Engineer: The target is a bacterial isopropylmalate isomerase large subunit, possibly just one domain of it. The site spans several strands and loops, including a long stretch near the C-terminus.

Target sequence: MMSSKLTGGCLCGAVRYHSPAEPVLAAHCHCDDCRRSSGTGHCTHVVMPESGFTVTGEVRFFDRPADSGSMVGRGFCPACGSPIYSTNSMMPDKVFIRASSLDDPEAAKPAMTVYASRAPSWDPIDPALPAFPEMPTGGPKAAIPAA

Starting 82-residue minibinder: YEKVIEEAKEEFEDVMEEEFGGLSEEEREEVREDVTAFADEFFGLAVKPGGGDPELQEELARRNAESFMKVAIFFLQARYLQ

Predicted complex (target, then binder):
Amino acid sequence: MMSSKLTGGCLCGAVRYHSPAEPVLAAHCHCDDCRRSSGTGHCTHVVMPESGFTVTGEVRFFDRPADSGSMVGRGFCPACGSPIYSTNSMMPDKVFIRASSLDDPEAAKPAMTVYASRAPSWDPIDPALPAFPEMPTGGPKAAIPAA
Amino acid sequence: YEKVIEEAKEEFEDVMEEEFGGLSEEEREEVREDVTAFADEFFGLAVKPGGGDPELQEELARRNAESFMKVAIFFLQARYLQ
């Protein structure tokens, strides 16, 4: 039932992307960087393999070190400002699509929320999803894709 | 609830061979430790059925187990296979 072809782009149409791959995972993040870069209290990321991910148009990146020590590049359309996707230096084989740029918004199927303790009250958390106050503390917490 | 966690860990052993088969035995044991720790945390945070409809409770448990597998594979691939 899930589409094997994922497409999207910016508000003005100058940036487009597509991939034939299935999404690896999707998640909500309320960290401060995601809040400030999303236009609301969180980002929703759809993780896709970098292989097969094709972008046309100019995407400009703003790079920041994350708390994990990885370098996160946040790509946006310089003509309209729409966020498009992010990169993470610790996961060079992945891209982190901003769900807000999807042509079909239902292609995002979030499995969890991270940094839920930072969510502002006006941006409520989905009660059906596991909500981690920060990053998960069990397992490999250094692999955060967007924080 | 504990049965869902144990079933998820057993299912991850199949994934271990498929996705992590190139790791050393020491690395595989680290993966198992990470899976256990993450399962405890993930399922401890999953929405618990609070006296609601038993069919809804069972459906939430299935969804959480499926979500756990996707999330665990992603984080562990990022840590061990980059």

How do they meet?

Analyst: Binder helix 2 follows the target loop from Pro127 to Pro140, while helix 3 also reaches the strands around target Leu25. Every structure here is modelled, and the binding effects come from scoring those models, not from measurement.

Engineer: Call the best design so far the parent. What does Pro54→Glu/Phe75→Met/Arg79→Lys do to the binder?

Analyst: Predicted affinity is about the same, so the parent stays. On helix 3, Phe75 contacts target Met112, Met135 and Ala143, whereas methionine shifts to Pro136 and Pro140. Lys79 keeps arginine's contact with target Pro140, and position 54 has no lasting partner.

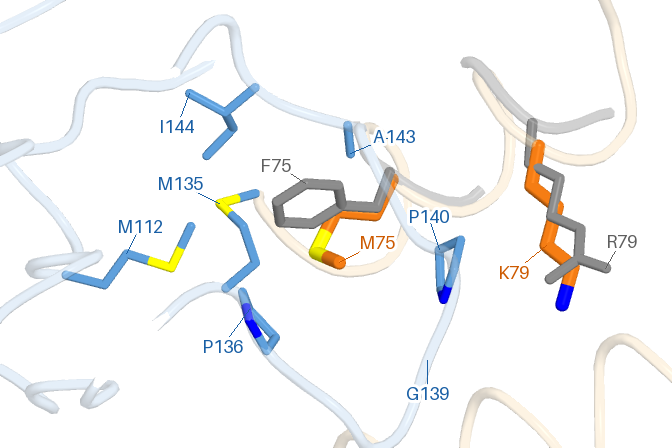
Phe75→Met/Arg79→Lys near target Met112, Met135 and Pro140, with old side chains gray, new ones orange and target residues blue. Each close-up shows one of several predicted models, with close polar atoms joined by dashes; some don't hold up in repeat predictions, and the text doesn't count them.

Engineer: What about Met16→Leu?

Analyst: It is expected to make little difference and is not kept. Neither side chain engages the target from this helix 1 position.

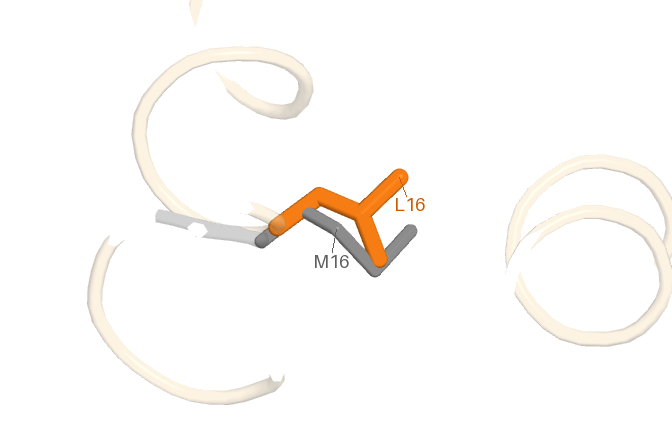
Met16→Leu, with no target residue close enough to draw.

Engineer: And Ser67→Lys/Phe74→Leu?

Analyst: That variant is expected to hurt. In the parent, Ser67 rests on target Ala111, and Phe74 nestles among target Val24, Leu25, Val47, Met91, Lys94 and Phe96. Leucine may underfill this largely hydrophobic patch, or lysine may crowd its neighbor, but the variant cannot be placed reliably.

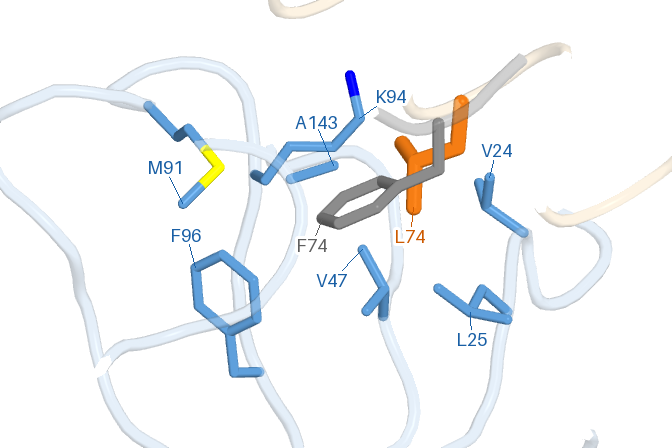
Phe74→Leu among target Val24, Leu25, Val47 and Met91.

Engineer: How does Glu41→Phe/Val71→Ile/Phe75→Tyr fare?

Analyst: Predicted affinity decreases. Glu41, on helix 2, hydrogen-bonds to target Thr137 and the backbone of Thr137 and Gly138, which a phenylalanine side chain cannot do. Binder Val71 and Phe75 both touch target Met112, where added bulk might also interfere. The new pose is uncertain, and no swap is isolated.

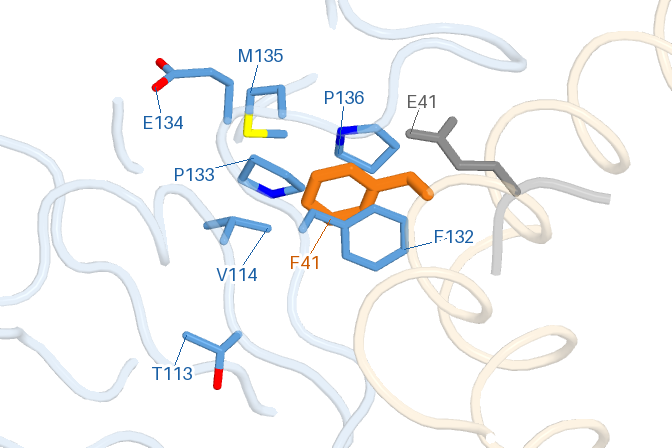
Glu41→Phe laid onto the parent's pose, near target Phe132 and Pro136.

Engineer: Gln82→Met?

Analyst: Predicted affinity holds level, and the parent stays. The terminal glutamine only grazes target Met90 and Pro92, so there may be little to lose. Where methionine sits is unclear.

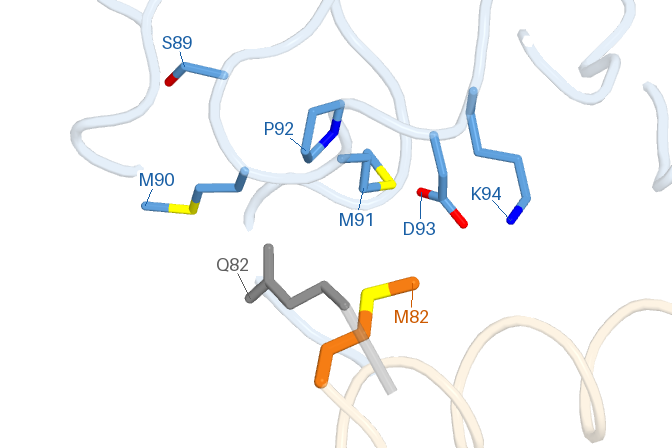
Gln82→Met beside target Met90 and Pro92.

Engineer: What happens with Phe42→Pro/Leu45→Phe?

Analyst: The pair is expected to hurt. Phe42 lies against target Pro130 and Phe132, and Leu45 shares Phe132. Proline removes an aromatic ring and may distort helix 2, though there is no dependable pose and either swap could contribute.

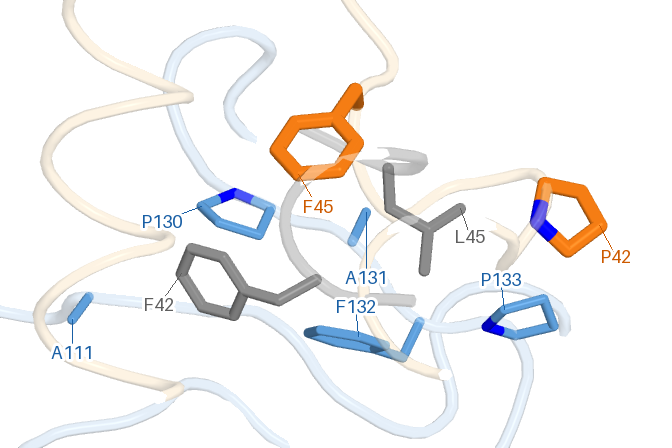
Phe42→Pro/Leu45→Phe near target Pro130 and Phe132.

Engineer: And Phe42→Leu/Leu45→Trp/Ala46→Val?

Analyst: Predicted affinity falls again. These swaps reshape the same face, including Ala46, which brushes target Pro130. The new geometry is unresolved, but all the replacements are hydrophobic, suggesting that shape matters as well as greasiness.

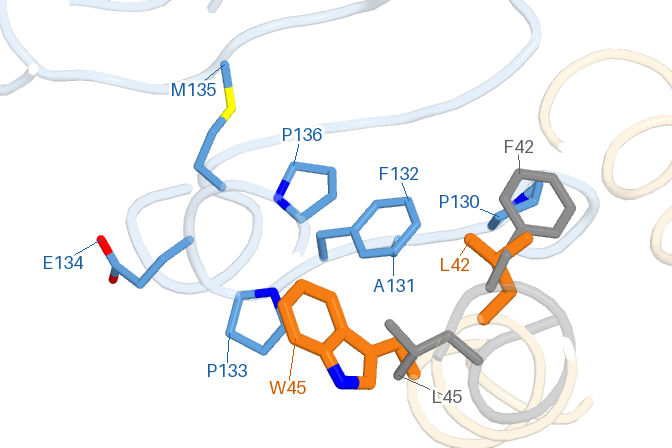
Phe42→Leu/Leu45→Trp along target Pro130 to Pro136.

Engineer: What does Ala65→Thr do?

Analyst: It is expected to help, and this variant becomes the parent. Neither residue at this helix 3 position steadily touches the target, so any effect is presumably indirect. Elsewhere, target Lys141 gains a salt bridge with binder Glu30 and contact with Arg79, while Phe75 leaves target Ala143.

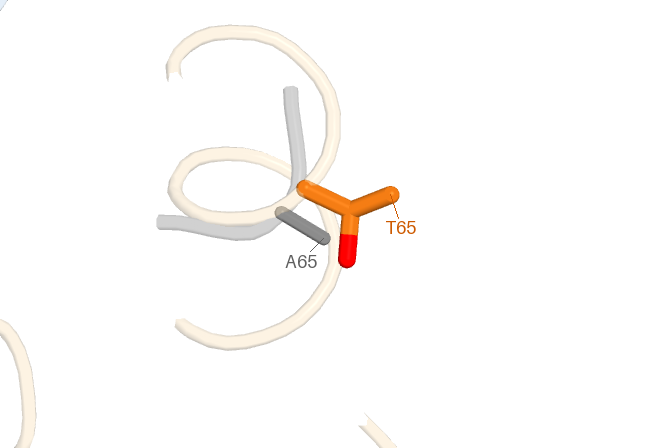
Ala65→Thr, with no target residue near enough to show.

Engineer: How about Phe75→Met alone?

Analyst: Predicted affinity decreases. The ring in this parent covers target Met112, Met135 and Pro136, whereas methionine moves to Gly139 and Pro140. Binder Ser67 and Leu76 gain contacts, but those with target Lys141 disappear. The earlier variant containing this swap is neutral, so its cost seems to depend on the surrounding sequence.

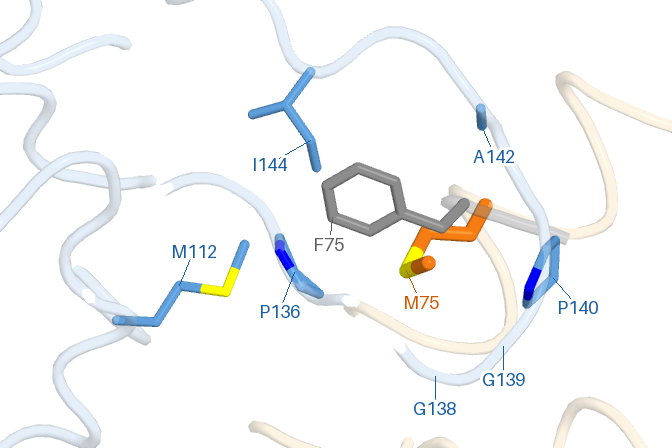
Phe75→Met near target Met112, Pro136, Gly139 and Pro140.

Engineer: Glu27→Arg/Arg79→Lys?

Analyst: No real change in affinity is predicted, so neither is adopted here. Position 27 stays off the interface, and Lys79 trades arginine's contact with target Lys141 for a light touch on Gly138 and Pro140. Binder Phe74 and Phe75 gain target Ala143, perhaps offsetting losses that include the Glu30 salt bridge.

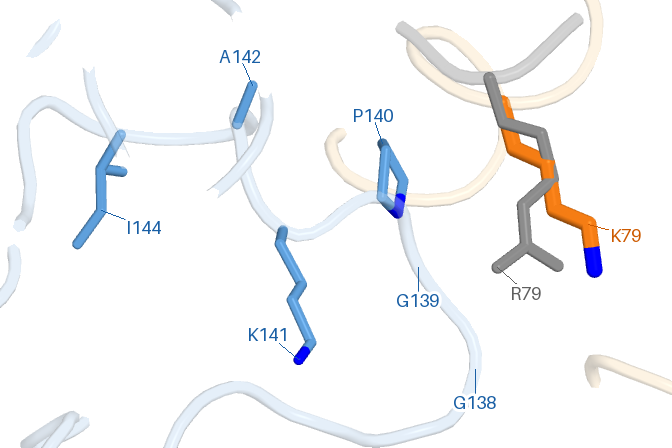
Arg79→Lys beside target Gly138, Pro140 and Lys141.

Engineer: And Arg79→Trp?

Analyst: That is expected to hurt badly. Arginine lies against target Lys141, while the tryptophan variant has no trustworthy pose. Since lysine is tolerated, a bulky, rigid ring may suit this loop less than a flexible, charged chain.

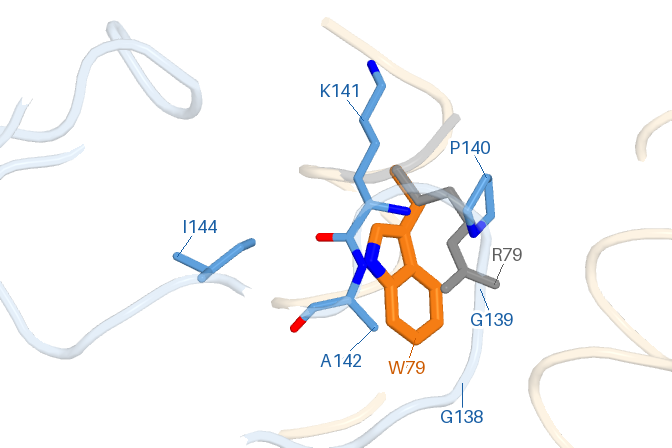
Arg79→Trp near target Pro140 and Lys141.

Engineer: What of Phe38→Trp/Glu41→Asp/Ala78→Leu?

Analyst: Predicted affinity drops sharply. In the parent, Phe38 meets target Pro136, and Ala78 meets target Met91 and Ile144. Larger residues could crowd those spots, and the shorter aspartate may miss Glu41's hydrogen bonds. Without a reliable pose or separate swaps, these remain guesses.

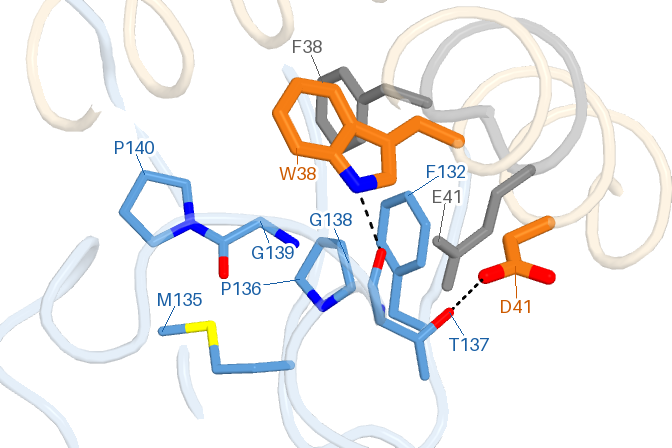
Phe38→Trp/Glu41→Asp near target Phe132, Pro136 and Thr137.

Engineer: Phe42→Tyr/Leu45→Asp/Phe74→Met?

Analyst: A large decrease in affinity is predicted. Binder Phe42 and Leu45 both cover target Pro130 and Phe132, a nonpolar surface probably ill suited to aspartate. Position 74 also loses the ring that faces the strands. The resulting arrangement is uncertain, as is each swap's share.

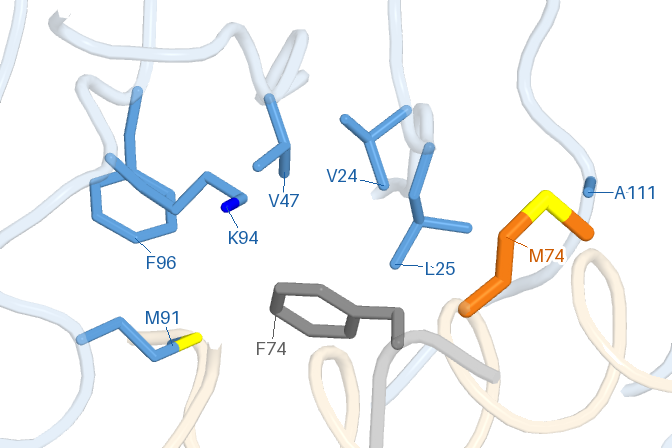
Phe74→Met among target Val24, Leu25, Met91 and Phe96.

Engineer: How does Glu30→Val/Phe42→Leu/Lys48→Ala compare?

Analyst: It is expected to hurt greatly. Valine cannot form the salt bridge to target Lys141, and leucine offers no ring to target Pro130 and Phe132. Binder Lys48 has no steady contact to lose. The variant's placement is too doubtful to say more.

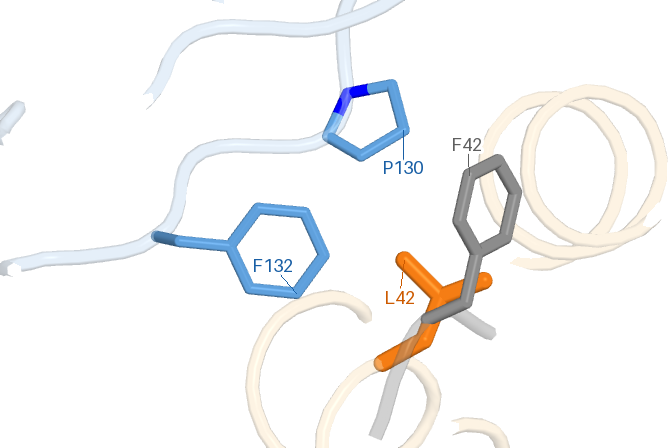
Phe42→Leu beside target Pro130 and Phe132.

Engineer: And Asp34→Tyr/Ala46→Tyr?

Analyst: Predicted affinity goes down. On helix 2, Asp34 skims target Gly138 and Gly139, and Ala46 skims target Pro130. There may be too little room for tyrosine at either spot, though no clear pose confirms it.

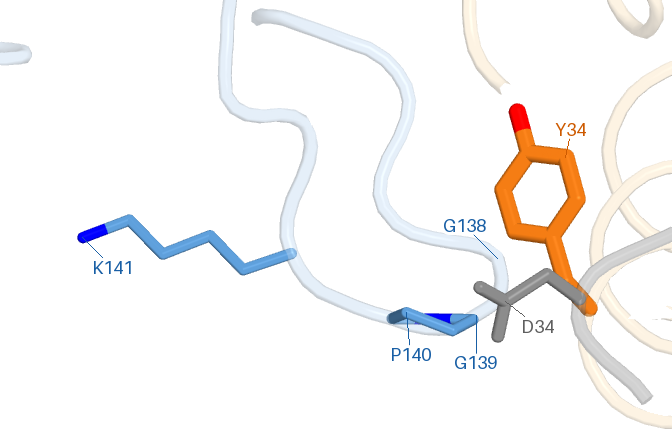
Asp34→Tyr along target Gly138 to Lys141.

Engineer: What about Glu18→Arg/Glu27→Arg/Pro49→Ser?

Analyst: Predicted affinity increases, and all three swaps enter the parent. Unlike proline, Ser49 on helix 2 touches target Pro127 and hydrogen-bonds to its backbone. That is a plausible cause, but the arginines could contribute despite lacking steady contacts. Binder Ser67 also regains target Ala111, while the Glu30 salt bridge and some packing by Phe74 and Ala78 are lost.

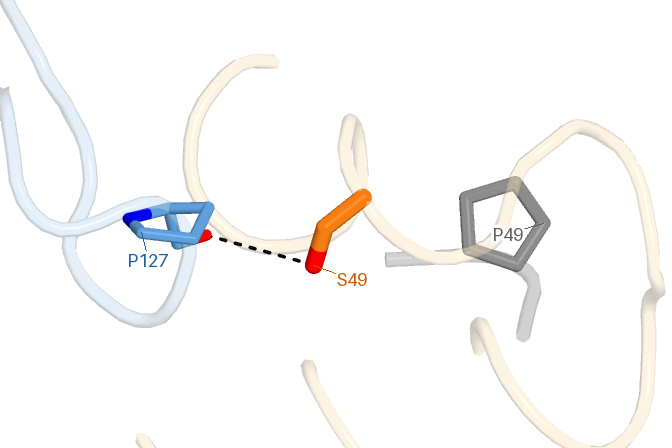
Pro49→Ser beside target Pro127, with the old binder laid onto the new pose.

Engineer: Ala78→Ile/Arg79→Asn/Gln82→Trp?

Analyst: This variant is expected to hurt. Glancing contacts become firmer: Ile78 with target Met91 and Ala143, Asn79 with target Pro140 and Lys141, and Trp82 with target Met90 through Asp93. The added contact does not explain the decline.

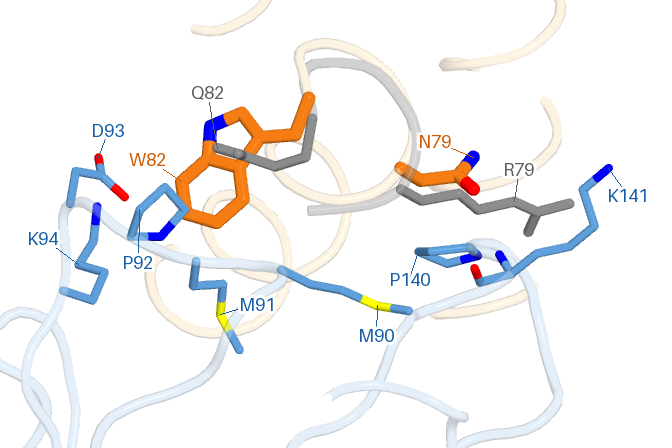
Arg79→Asn/Gln82→Trp near target Met90 to Asp93, Pro140 and Lys141.

Engineer: What does Ser67→Gly do?

Analyst: It is expected to help and is carried forward. Removing the side chain loosens contact with target Ala111. Binder Asn64 gains a hydrogen bond to the target's Ala128 backbone and Val71 reaches target Leu25, although Phe74 loses target Val47. Glycine may let helix 3 settle differently.

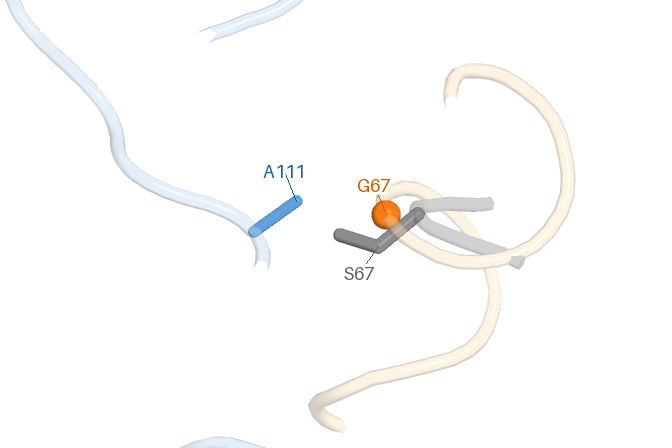
Ser67→Gly beside target Ala111.

Engineer: And Glu30→Asp/Arg79→Lys?

Analyst: Predicted affinity increases, making this the parent. Position 30 has no steady partner before or after, and position 79 shifts its faint contact from target Pro140 to Gly138. Binder Phe74 recovers target Val47, and both Phe74 and Phe75 gain target Ala143, which may explain the rise. Lys79 also appears in neutral variants, so it cannot take the credit alone.

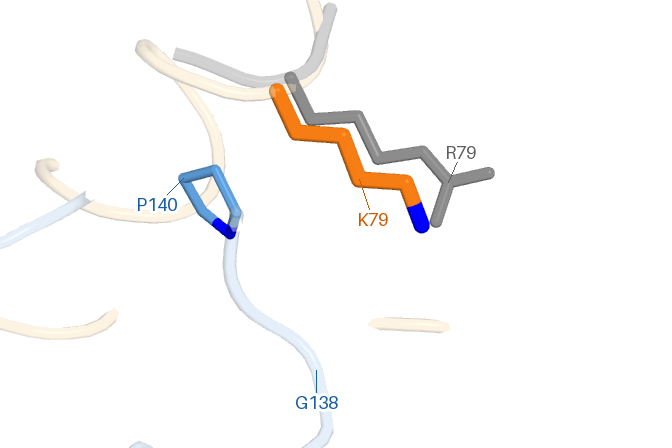
Arg79→Lys near target Gly138 and Pro140.

Engineer: Which design is best overall?

Analyst: That last variant, with predicted binding far better than the start. It carries Glu18→Arg/Glu27→Arg/Glu30→Asp/Pro49→Ser/Ala65→Thr/Ser67→Gly/Arg79→Lys.

Final sequence: YEKVIEEAKEEFEDVMEREFGGLSEERREDVREDVTAFADEFFGLAVKSGGGDPELQEELARRNTEGFMKVAIFFLQAKYLQ

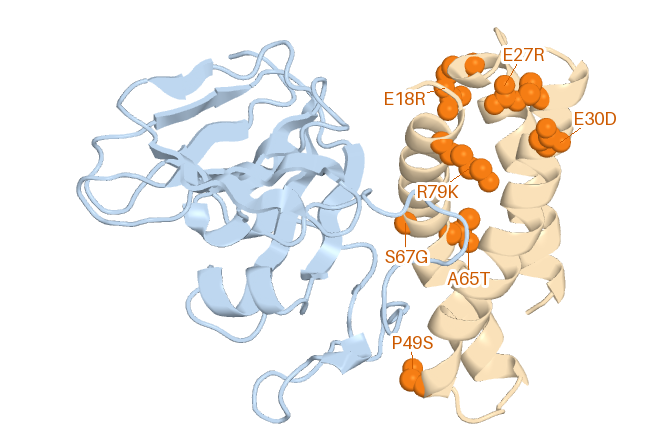
The final complex, with the target pale blue, the binder pale orange and side chains that differ from the start as orange spheres.

Engineer: So what does this target want from a binder?

Analyst: The predictions favor closely fitted hydrophobic residues, supported by hydrogen bonds to the target's loop backbone. On helix 2, that means Phe38 against target Pro136, Phe42 and Leu45 over target Pro130 and Phe132, and a small Ala46. On helix 3, it means Phe74 by target Val24, Leu25 and Val47, with Val71 and Phe75 on target Met112. Binder Glu41, Ser49 and Asn64 bond to target Thr137, Pro127 and Ala128, respectively.

They also favor threonine at binder position 65, glycine at 67, alanine at 78, and lysine or arginine at 79. They argue against tryptophan at 79 and, in some backgrounds, methionine at 75. Replacing Glu41, Phe42, Leu45 or Phe74, or enlarging Ala46 or Ala78, also looks unfavorable, though that evidence comes only from combined swaps.